How does a protein grip a surface that water already suits well? This site on a cyanobacterial AraC-type arabinose-binding/dimerisation domain is a patchwork of strands and loops, rich in charged and polar groups. A binder has to replace the hydrogen bonds to water that it takes away.

The target sequence: MDSQIQFVDSHSLEPNPAVTAGRVIVSSQNLPWEGIYLEKGENEGFTPDDVTVTQHYFAVNTGPALEWEWKDGRTFKTHRYATGDIWVNPAGVPFSHRIQGHNQFLLLTLDPQKSSTSCPTNRC

The starting binder, a nanobody: EVKLVESGGGLVQPGGSLRLSCAASGSISGFYMVGWYRQTPGKQRDLVADINNKGRIFYGDSVKGRFTISRDNTKNTVYLQMNSLKPEDTAVYYCYGNSTYNRSYWGQGTQVTVSS

Computed backbone of the complex, before any changes:
């Protein structure tokens, strides 16, 4: 099962198919949802480099706690990512991660220009 | 699967240079990211440098301006040119890559010792 999430290189603004979140276990691709996509998956490492997603992007750790590096300003910093922790990236905002080894996740995307009704831009 | 093997480590005087090589047993053209970490005993691995499949490079602050990373997809090799070496650069240097299904691959490490 292939991911419906497309990572876009933030410099060229073109999709980069070498960047994937991982192997999809189950997804909402066959549900009649519009503007909302959900997938559960796993990977053996994830090193996105200055990429974006055109939707709002939420990542939840569904596996054991892990440490990952993410770019903060001009340097990578190590963070603890506990089970159930959520990482949020607004649509179009570039990000970089270095995650090494097996991890499990739940990813949610929300289309920023469709009916995300009842959710204020600075609060959910 | 792909194996990564480092070479070029050794003992060098402060201010000296070394060139590390990382040879892959398979093609690295499918690797999104390749690069180098280093580790001293009792510390976390420290990202030294990496280069993605579009040629974009990151250097850690402590090595920027002194180290140069490159990748040669036709030789399936990643290089780290280390100039102006300091005692604090003493570490085991690991080659790494991230490839198909976002798999992490690591070499066995090569020791670099900078000592007078």
């Amino acid at each position: 099962m292939d991911s419906q999430i497309q990572f876009v290189d933030s410099h060229s603004l073109e999709p980069n198919p070498a960047v994937t979140a991982g192997r999809v276990i189950v997804s909402s691709q066959n549900l009649p949802w519009e503007g909302i996509y959900l997938e559960k998956g796993e990977n053996e490492g994830f090193t996105p480099d200055d990429v974006t997603v055109t939707q709002h992007y939420f990542a939840v750790n569904t596996g054991p706690a892990l440490e990952w590096e993410w770019k903060d300003g001009r340097t990578f910093k190590t963070h603890r990512y506990a089970t159930g922790d959520i990482w949020v990236n607004p649509a179009g905002v570039p990000f970089s991660h270095r995650i090494q080894g097996h991890n499990q996740f739940l990813l949610l995307t929300l289309d920023p220009q469709k009916s995300s009704t009842s959710c204020p831009t600075n609060r959910c | 699967e792909v194996k990564l093997v480092e070479s070029g480590g050794g003992l060098v005087q402060p201010g000296g240079s070394l060139r590390l090589s990382c040879a892959a047993s398979g093609s690295i053209s499918g690797f999104y990211m390749v690069g180098w970490y280093r580790q001293t005993p009792g510390k976390q691995r420290d990202l030294v440098a990496d280069i993605n499949n579009k040629g974009r490079i990151f250097y850690g602050d402590s090595v920027k301006g002194r180290f140069t990373i490159s990748r040669d997809n036709t030789k399936n090799t990643v290089y780290l040119q280390m100039n102006s070496l300091k005692p604090e650069d003493t570490a085991v240097y690991y080659c790494y890559g991230n490839s198909t299904y976002n798999r992490s691959y690591w070499g066995q490490g090569t020791q670099v010792t900078v000592s007078s």

All structures and binding effects here are computed rather than measured, so they may be mistaken. Residues are numbered sequentially along each chain, not by an antibody scheme. Every change is in the binder, and each mutant is made from, and compared with, the best design so far: the parent sequence.

Is a mutant with Arg56 to Asn and Asn98 to Ile better than, worse than or the same as the parent sequence? These residues sit in the binding loops CDR2 and CDR3. The starting binder has no reliable placement on the target, so their contacts are unknown.

Result: Worse, by prediction. The mutant has no reliable placement either, so contacts cannot explain the drop.

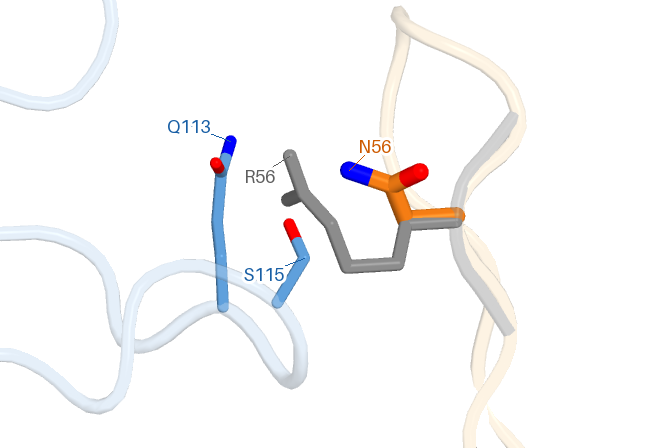
Arg56 to Asn is overlaid near target Gln113 and Ser115, with the old side chain gray, the new one orange and the target's residues blue. Only one of the repeated predictions is pictured each time, with dashes for its possible hydrogen bonds; the text counts only contacts that most of the models share.

Does Asp50 to Ser strengthen binding? It removes a negative charge from CDR2, at a position with no known partner.

Result: No, predicted binding gets weaker. The acid may be useful, but no trustworthy structure shows how.

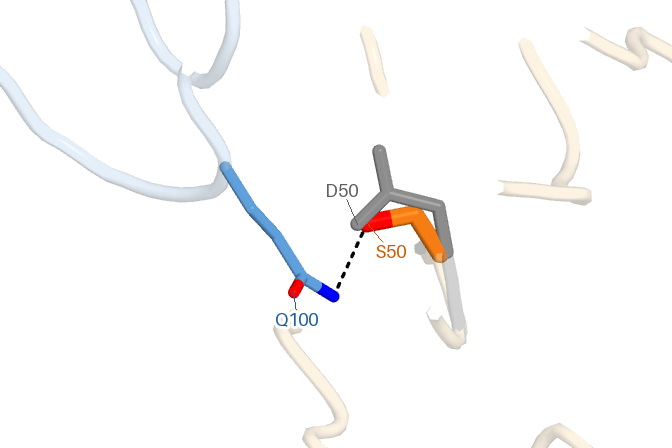
Asp50 to Ser is overlaid near target Gln100.

Does Arg56 to Asn alone weaken the interaction? The arginine's contacts are still undefined.

Result: No, the computed interaction is essentially unaffected, and the parent sequence stays. The placement remains uncertain, but the comparison suggests that Asn98 to Ile drives the first mutant's loss.

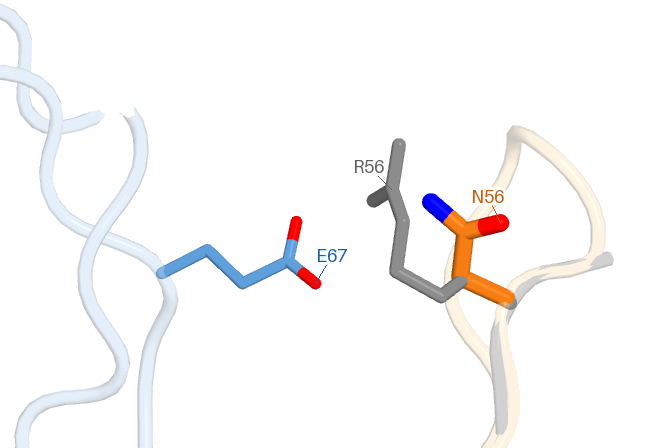
Arg56 to Asn is overlaid near target Glu67.

Does Thr100 to Val help or hurt? This CDR3 threonine has no contacts we can assign.

Result: It helps greatly in the prediction, and this mutant becomes the parent sequence. The binder now has a defined placement, with Val100 against target Ala18. Valine keeps threonine's branched shape but trades a hydroxyl for a methyl, which probably suits alanine's nonpolar side chain.

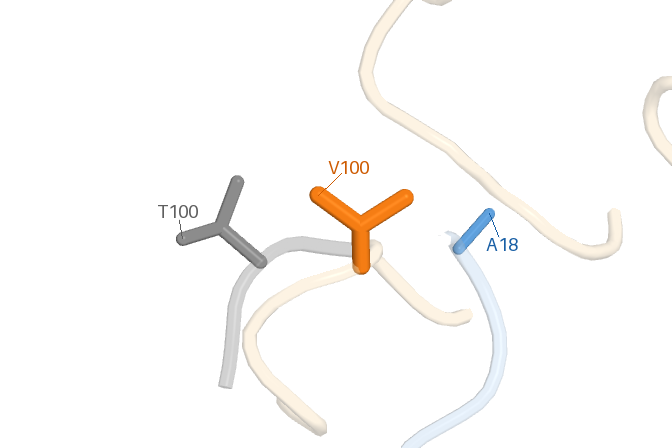
Thr100 to Val is shown with target Ala18.

Is the binder improved by Asn52 to Leu plus Asn102 to His? In CDR2, Asn52 hydrogen-bonds to target Asp49. In CDR3, Asn102 hydrogen-bonds to target Thr20 and Gly45, rests against Gly22 and Asn43, and pairs its backbone with Glu44 and Gly45.

Result: It appears not; predicted binding worsens sharply. No clear placement survives. Leucine cannot make the side-chain hydrogen bond and histidine may fit poorly, so either could be responsible.

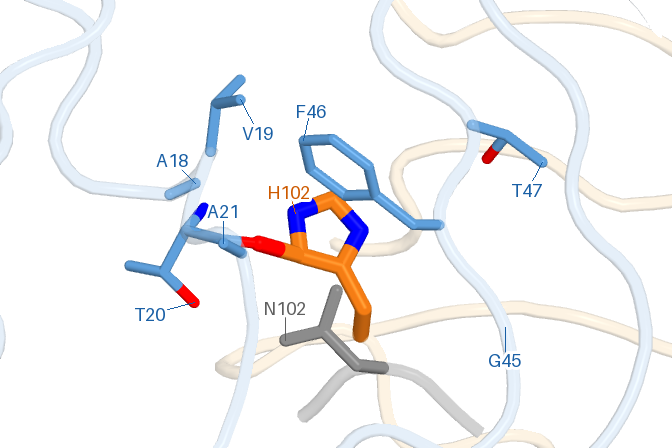
Asn102 to His is shown with target Thr20, Ala21 and Gly45.

Is Asp50 to Gly with Val100 to Leu better, worse or the same? Asp50 forms a salt bridge with target Arg98, while Val100 touches target Ala18.

Result: Far worse, as computed. The binder's position becomes uncertain. Glycine cannot form the salt bridge, which may also explain serine's earlier result, though the larger leucine could contribute.

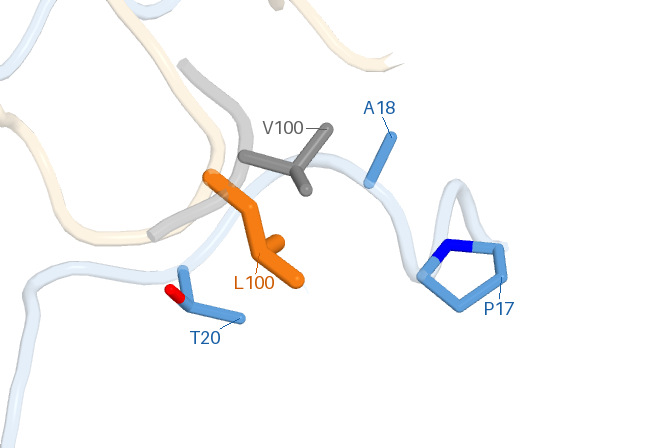
Val100 to Leu is overlaid near target Pro17, Ala18 and Thr20.

Does Asn102 to Gln strengthen binding? The asparagine hydrogen-bonds to the target's Thr20 side chain and to its backbone at Thr20 and Gly45.

Result: No, predicted binding gets much weaker. No dependable complex emerges. Glutamine offers the same amide one carbon farther out, so exact reach seems to matter.

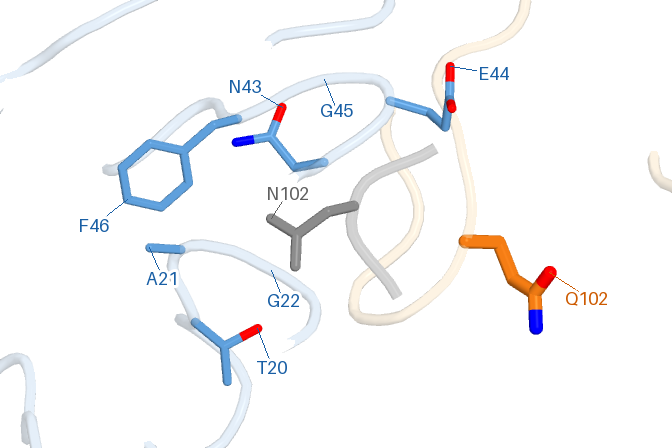
Asn102 to Gln is overlaid near target Thr20, Gly22 and Gly45.

Does Phe58 to Val weaken the interaction? This CDR2 ring lies against target Lys71, Thr75 and Phe76.

Result: Yes, it greatly weakens the modelled interaction. The binder loses its defined position, plausibly because valine is too small to cover the same patch.

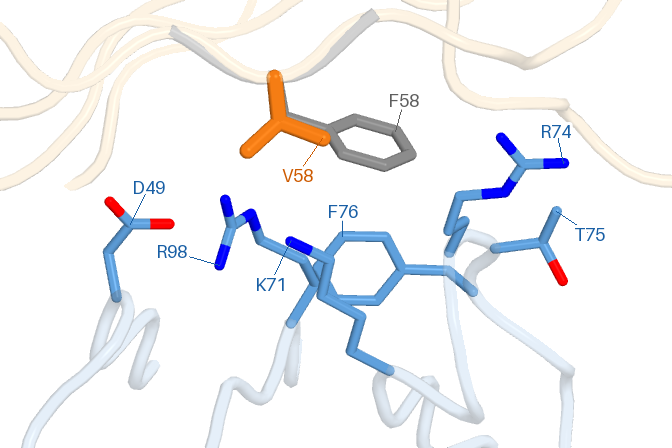
Phe58 to Val is overlaid near target Lys71, Thr75 and Phe76.

Does Asn53 to Glu with Val100 to Phe help or hurt? Asn53, in CDR2, only grazes target Ala18, the residue Val100 rests on.

Result: It hurts predicted binding badly. The binder docks differently, with Glu53 near the like charge of target Glu67 and Phe100 just brushing target Gln100. Repulsion, bulk or both may be at fault.

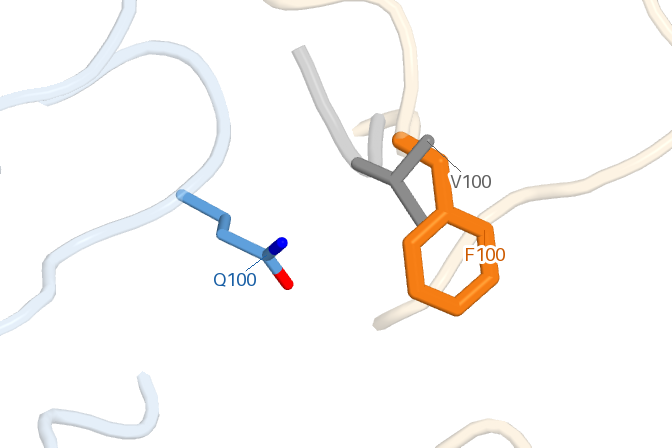
Val100 to Phe is overlaid near target Gln100.

Is the binder improved by Phe58 to Tyr? This adds a hydroxyl to the ring touching target Lys71, Thr75 and Phe76.

Result: It appears so; predicted binding improves, making this the parent sequence. Tyrosine keeps the packing and adds a hydrogen bond to the backbone of target Phe76, a likely source of the gain. Elsewhere, binder Tyr37 picks up a hydrogen bond to target Gln100.

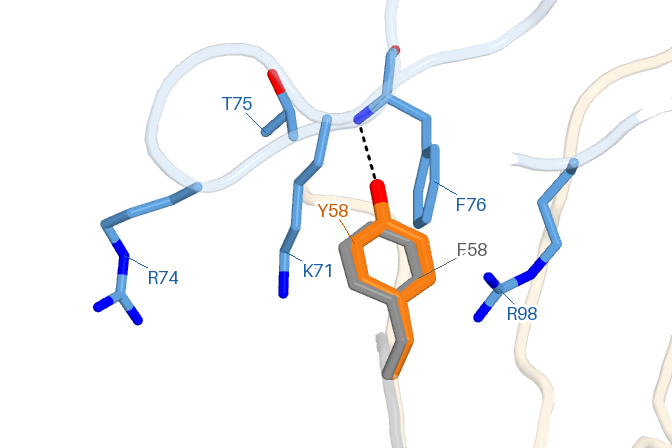
Phe58 to Tyr is shown with target Lys71, Thr75 and Phe76.

Is Tyr96 to Asp better, worse or the same? Tyr96, in CDR3, leans on target Gln100.

Result: Far worse, by prediction. The complex is too uncertain to give contacts, but a short, charged side chain is probably a poor substitute for a broad ring.

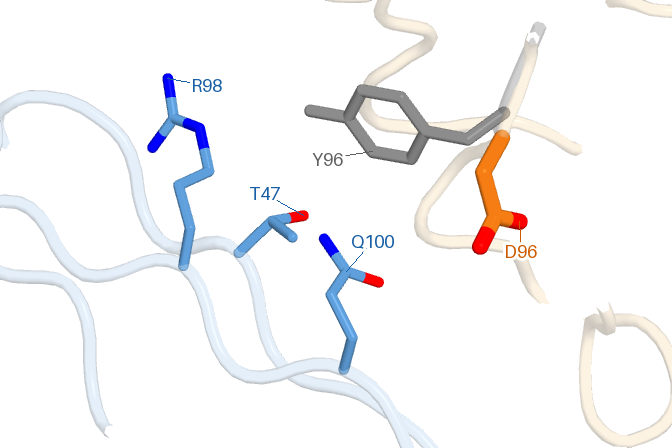
Tyr96 to Asp is overlaid near target Thr47, Arg98 and Gln100.

Does Ser104 to His strengthen binding? This CDR3 serine hydrogen-bonds to target Gln100 and holds the backbone of target Glu44 through both its side chain and its own backbone.

Result: No, computed binding gets weaker. Histidine loses those bonds, instead touching target Glu44 and Gly45 and bonding to the latter's backbone. Contacts shift elsewhere too: binder Tyr37 gains packing with target Gln100 but loses its hydrogen bond to target Glu69. The small serine probably lets the backbones pair more closely.

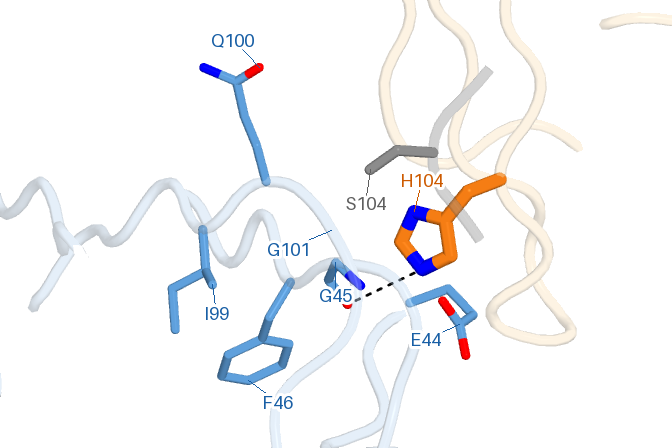
Ser104 to His is shown with target Glu44, Gly45 and Gln100.

Does Tyr58 to Trp with Val100 to Thr weaken the interaction? Tyr58 covers target Lys71, Thr75 and Phe76 and bonds to the Phe76 backbone, while Val100 meets target Ala18.

Result: Yes, the predicted interaction weakens severely. The placement is unresolved again. Undoing the valine gain could explain this alone, so tryptophan cannot be judged separately.

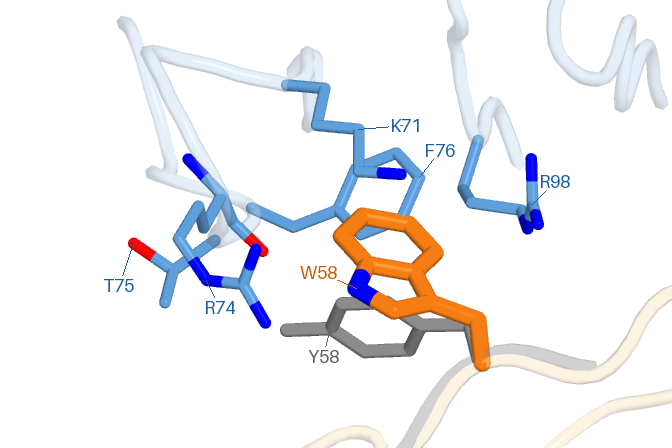
Tyr58 to Trp is overlaid near target Lys71, Thr75 and Phe76.

Does Asn102 to Leu help or hurt? In this parent sequence, the asparagine hydrogen-bonds to the target's Thr20 side chain and to its backbone at Thr20, Gly22 and Gly45.

Result: It hurts greatly in the prediction. No convincing arrangement remains. Leucine is similar in size but nonpolar, so this and the glutamine result suggest that both polarity and length matter.

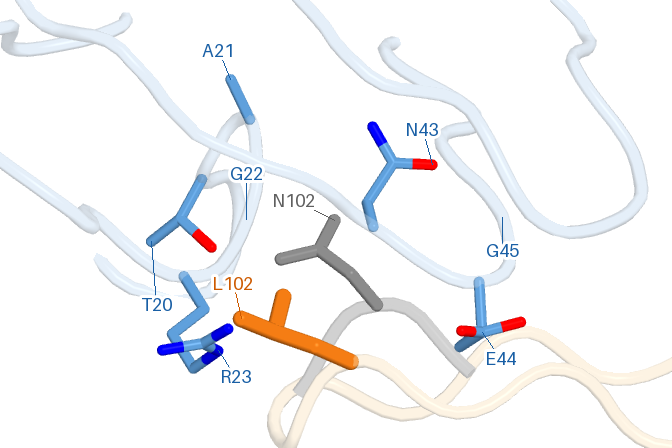
Asn102 to Leu is overlaid near target Thr20, Gly22 and Gly45.

Is the binder improved by Tyr32 to Glu? This CDR1 tyrosine nestles against target Val19, Thr47, Pro48 and Asp49, hydrogen-bonding to the Asp49 backbone.

Result: It appears not; modelled binding worsens steeply. The binder has no dependable position. Glutamate presumably gives up the ring's packing while bringing negative charge toward target Asp49.

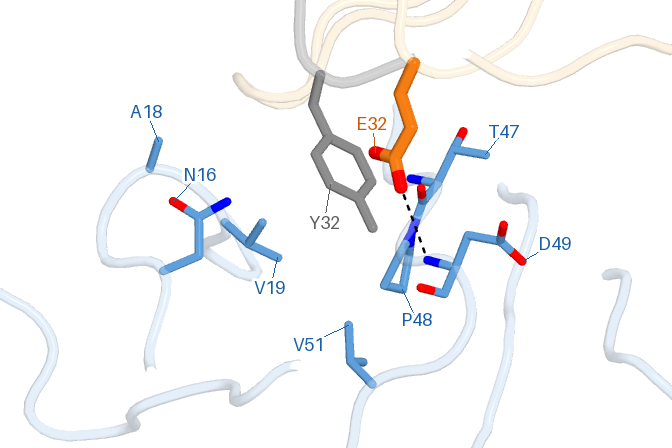
Tyr32 to Glu is shown with target Val19, Thr47, Pro48 and Asp49.

Is Asn98 to Tyr better, worse or the same? Asn98 sits against target Thr47, hydrogen-bonding to it and to the backbone of target Gly45.

Result: Far worse, as computed. New contacts cannot be trusted. Together with the earlier isoleucine mutant, this suggests that the spot suits a compact amide.

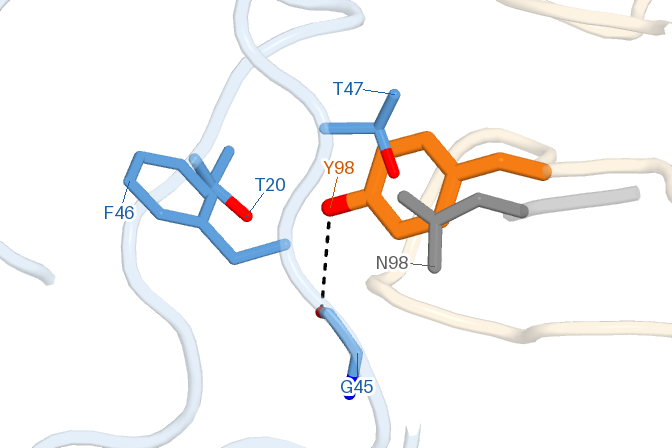
Asn98 to Tyr is shown with target Gly45, Phe46 and Thr47.

Does Asn53 to Asp with Tyr101 to Gly strengthen binding? Asn53 lightly brushes target Asn16 and Ala18, and Tyr101, in CDR3, has no consistent target contact.

Result: Yes, it strengthens predicted binding, and both changes are kept. Asp53 brushes the same residues, and Gly101 has no consistent partner either, so contacts do not explain the gain. Glycine might ease the bend between binder Val100 and Asn102, but neither change is tested alone.

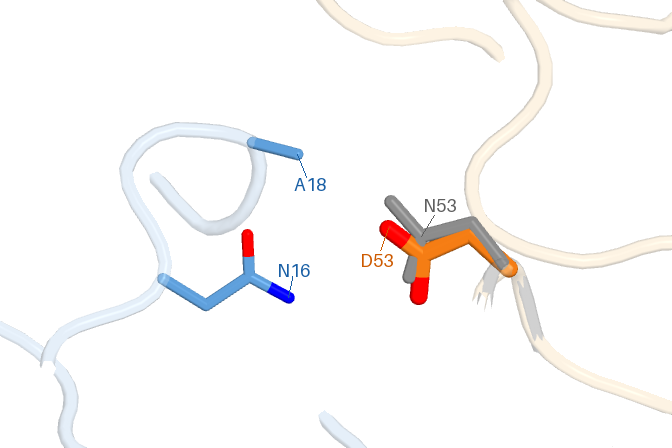
Asn53 to Asp is shown with target Asn16 and Ala18.

The best design overall carries Asn53 to Asp, Phe58 to Tyr, Thr100 to Val and Tyr101 to Gly. It is predicted to bind far better than the starting binder, with moderate confidence in the interface.

Its sequence: EVKLVESGGGLVQPGGSLRLSCAASGSISGFYMVGWYRQTPGKQRDLVADINDKGRIYYGDSVKGRFTISRDNTKNTVYLQMNSLKPEDTAVYYCYGNSVGNRSYWGQGTQVTVSS

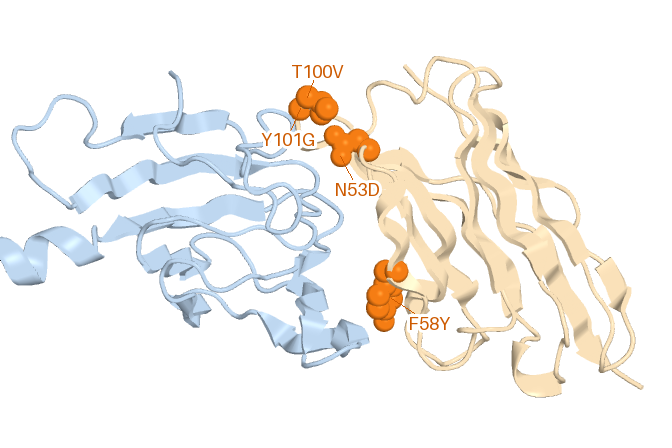
The final complex shows the target in pale blue and the binder in pale orange, with side chains that differ from the start as orange spheres.

For this target, the predictions favor short polar side chains where CDR3 meets the target's backbone: Asn98, Ser104 and especially Asn102. They favor aromatic rings at binder positions 32, 58 and 96, with tyrosine at 58 adding a hydrogen bond, and a compact nonpolar Val100 against target Ala18. Binder Asp53 and Gly101 are favored as a pair.

The modelled charges are complementary too: binder Asp50 meets target Arg98, and binder Arg56 meets target Asp9, Asp49 and Asp50, although that arginine is changed only before the binder has a defined placement. The predictions argue against removing the acid at binder position 50, enlarging the short polar residues or making them greasy, and trading the contacting rings for small or acidic side chains.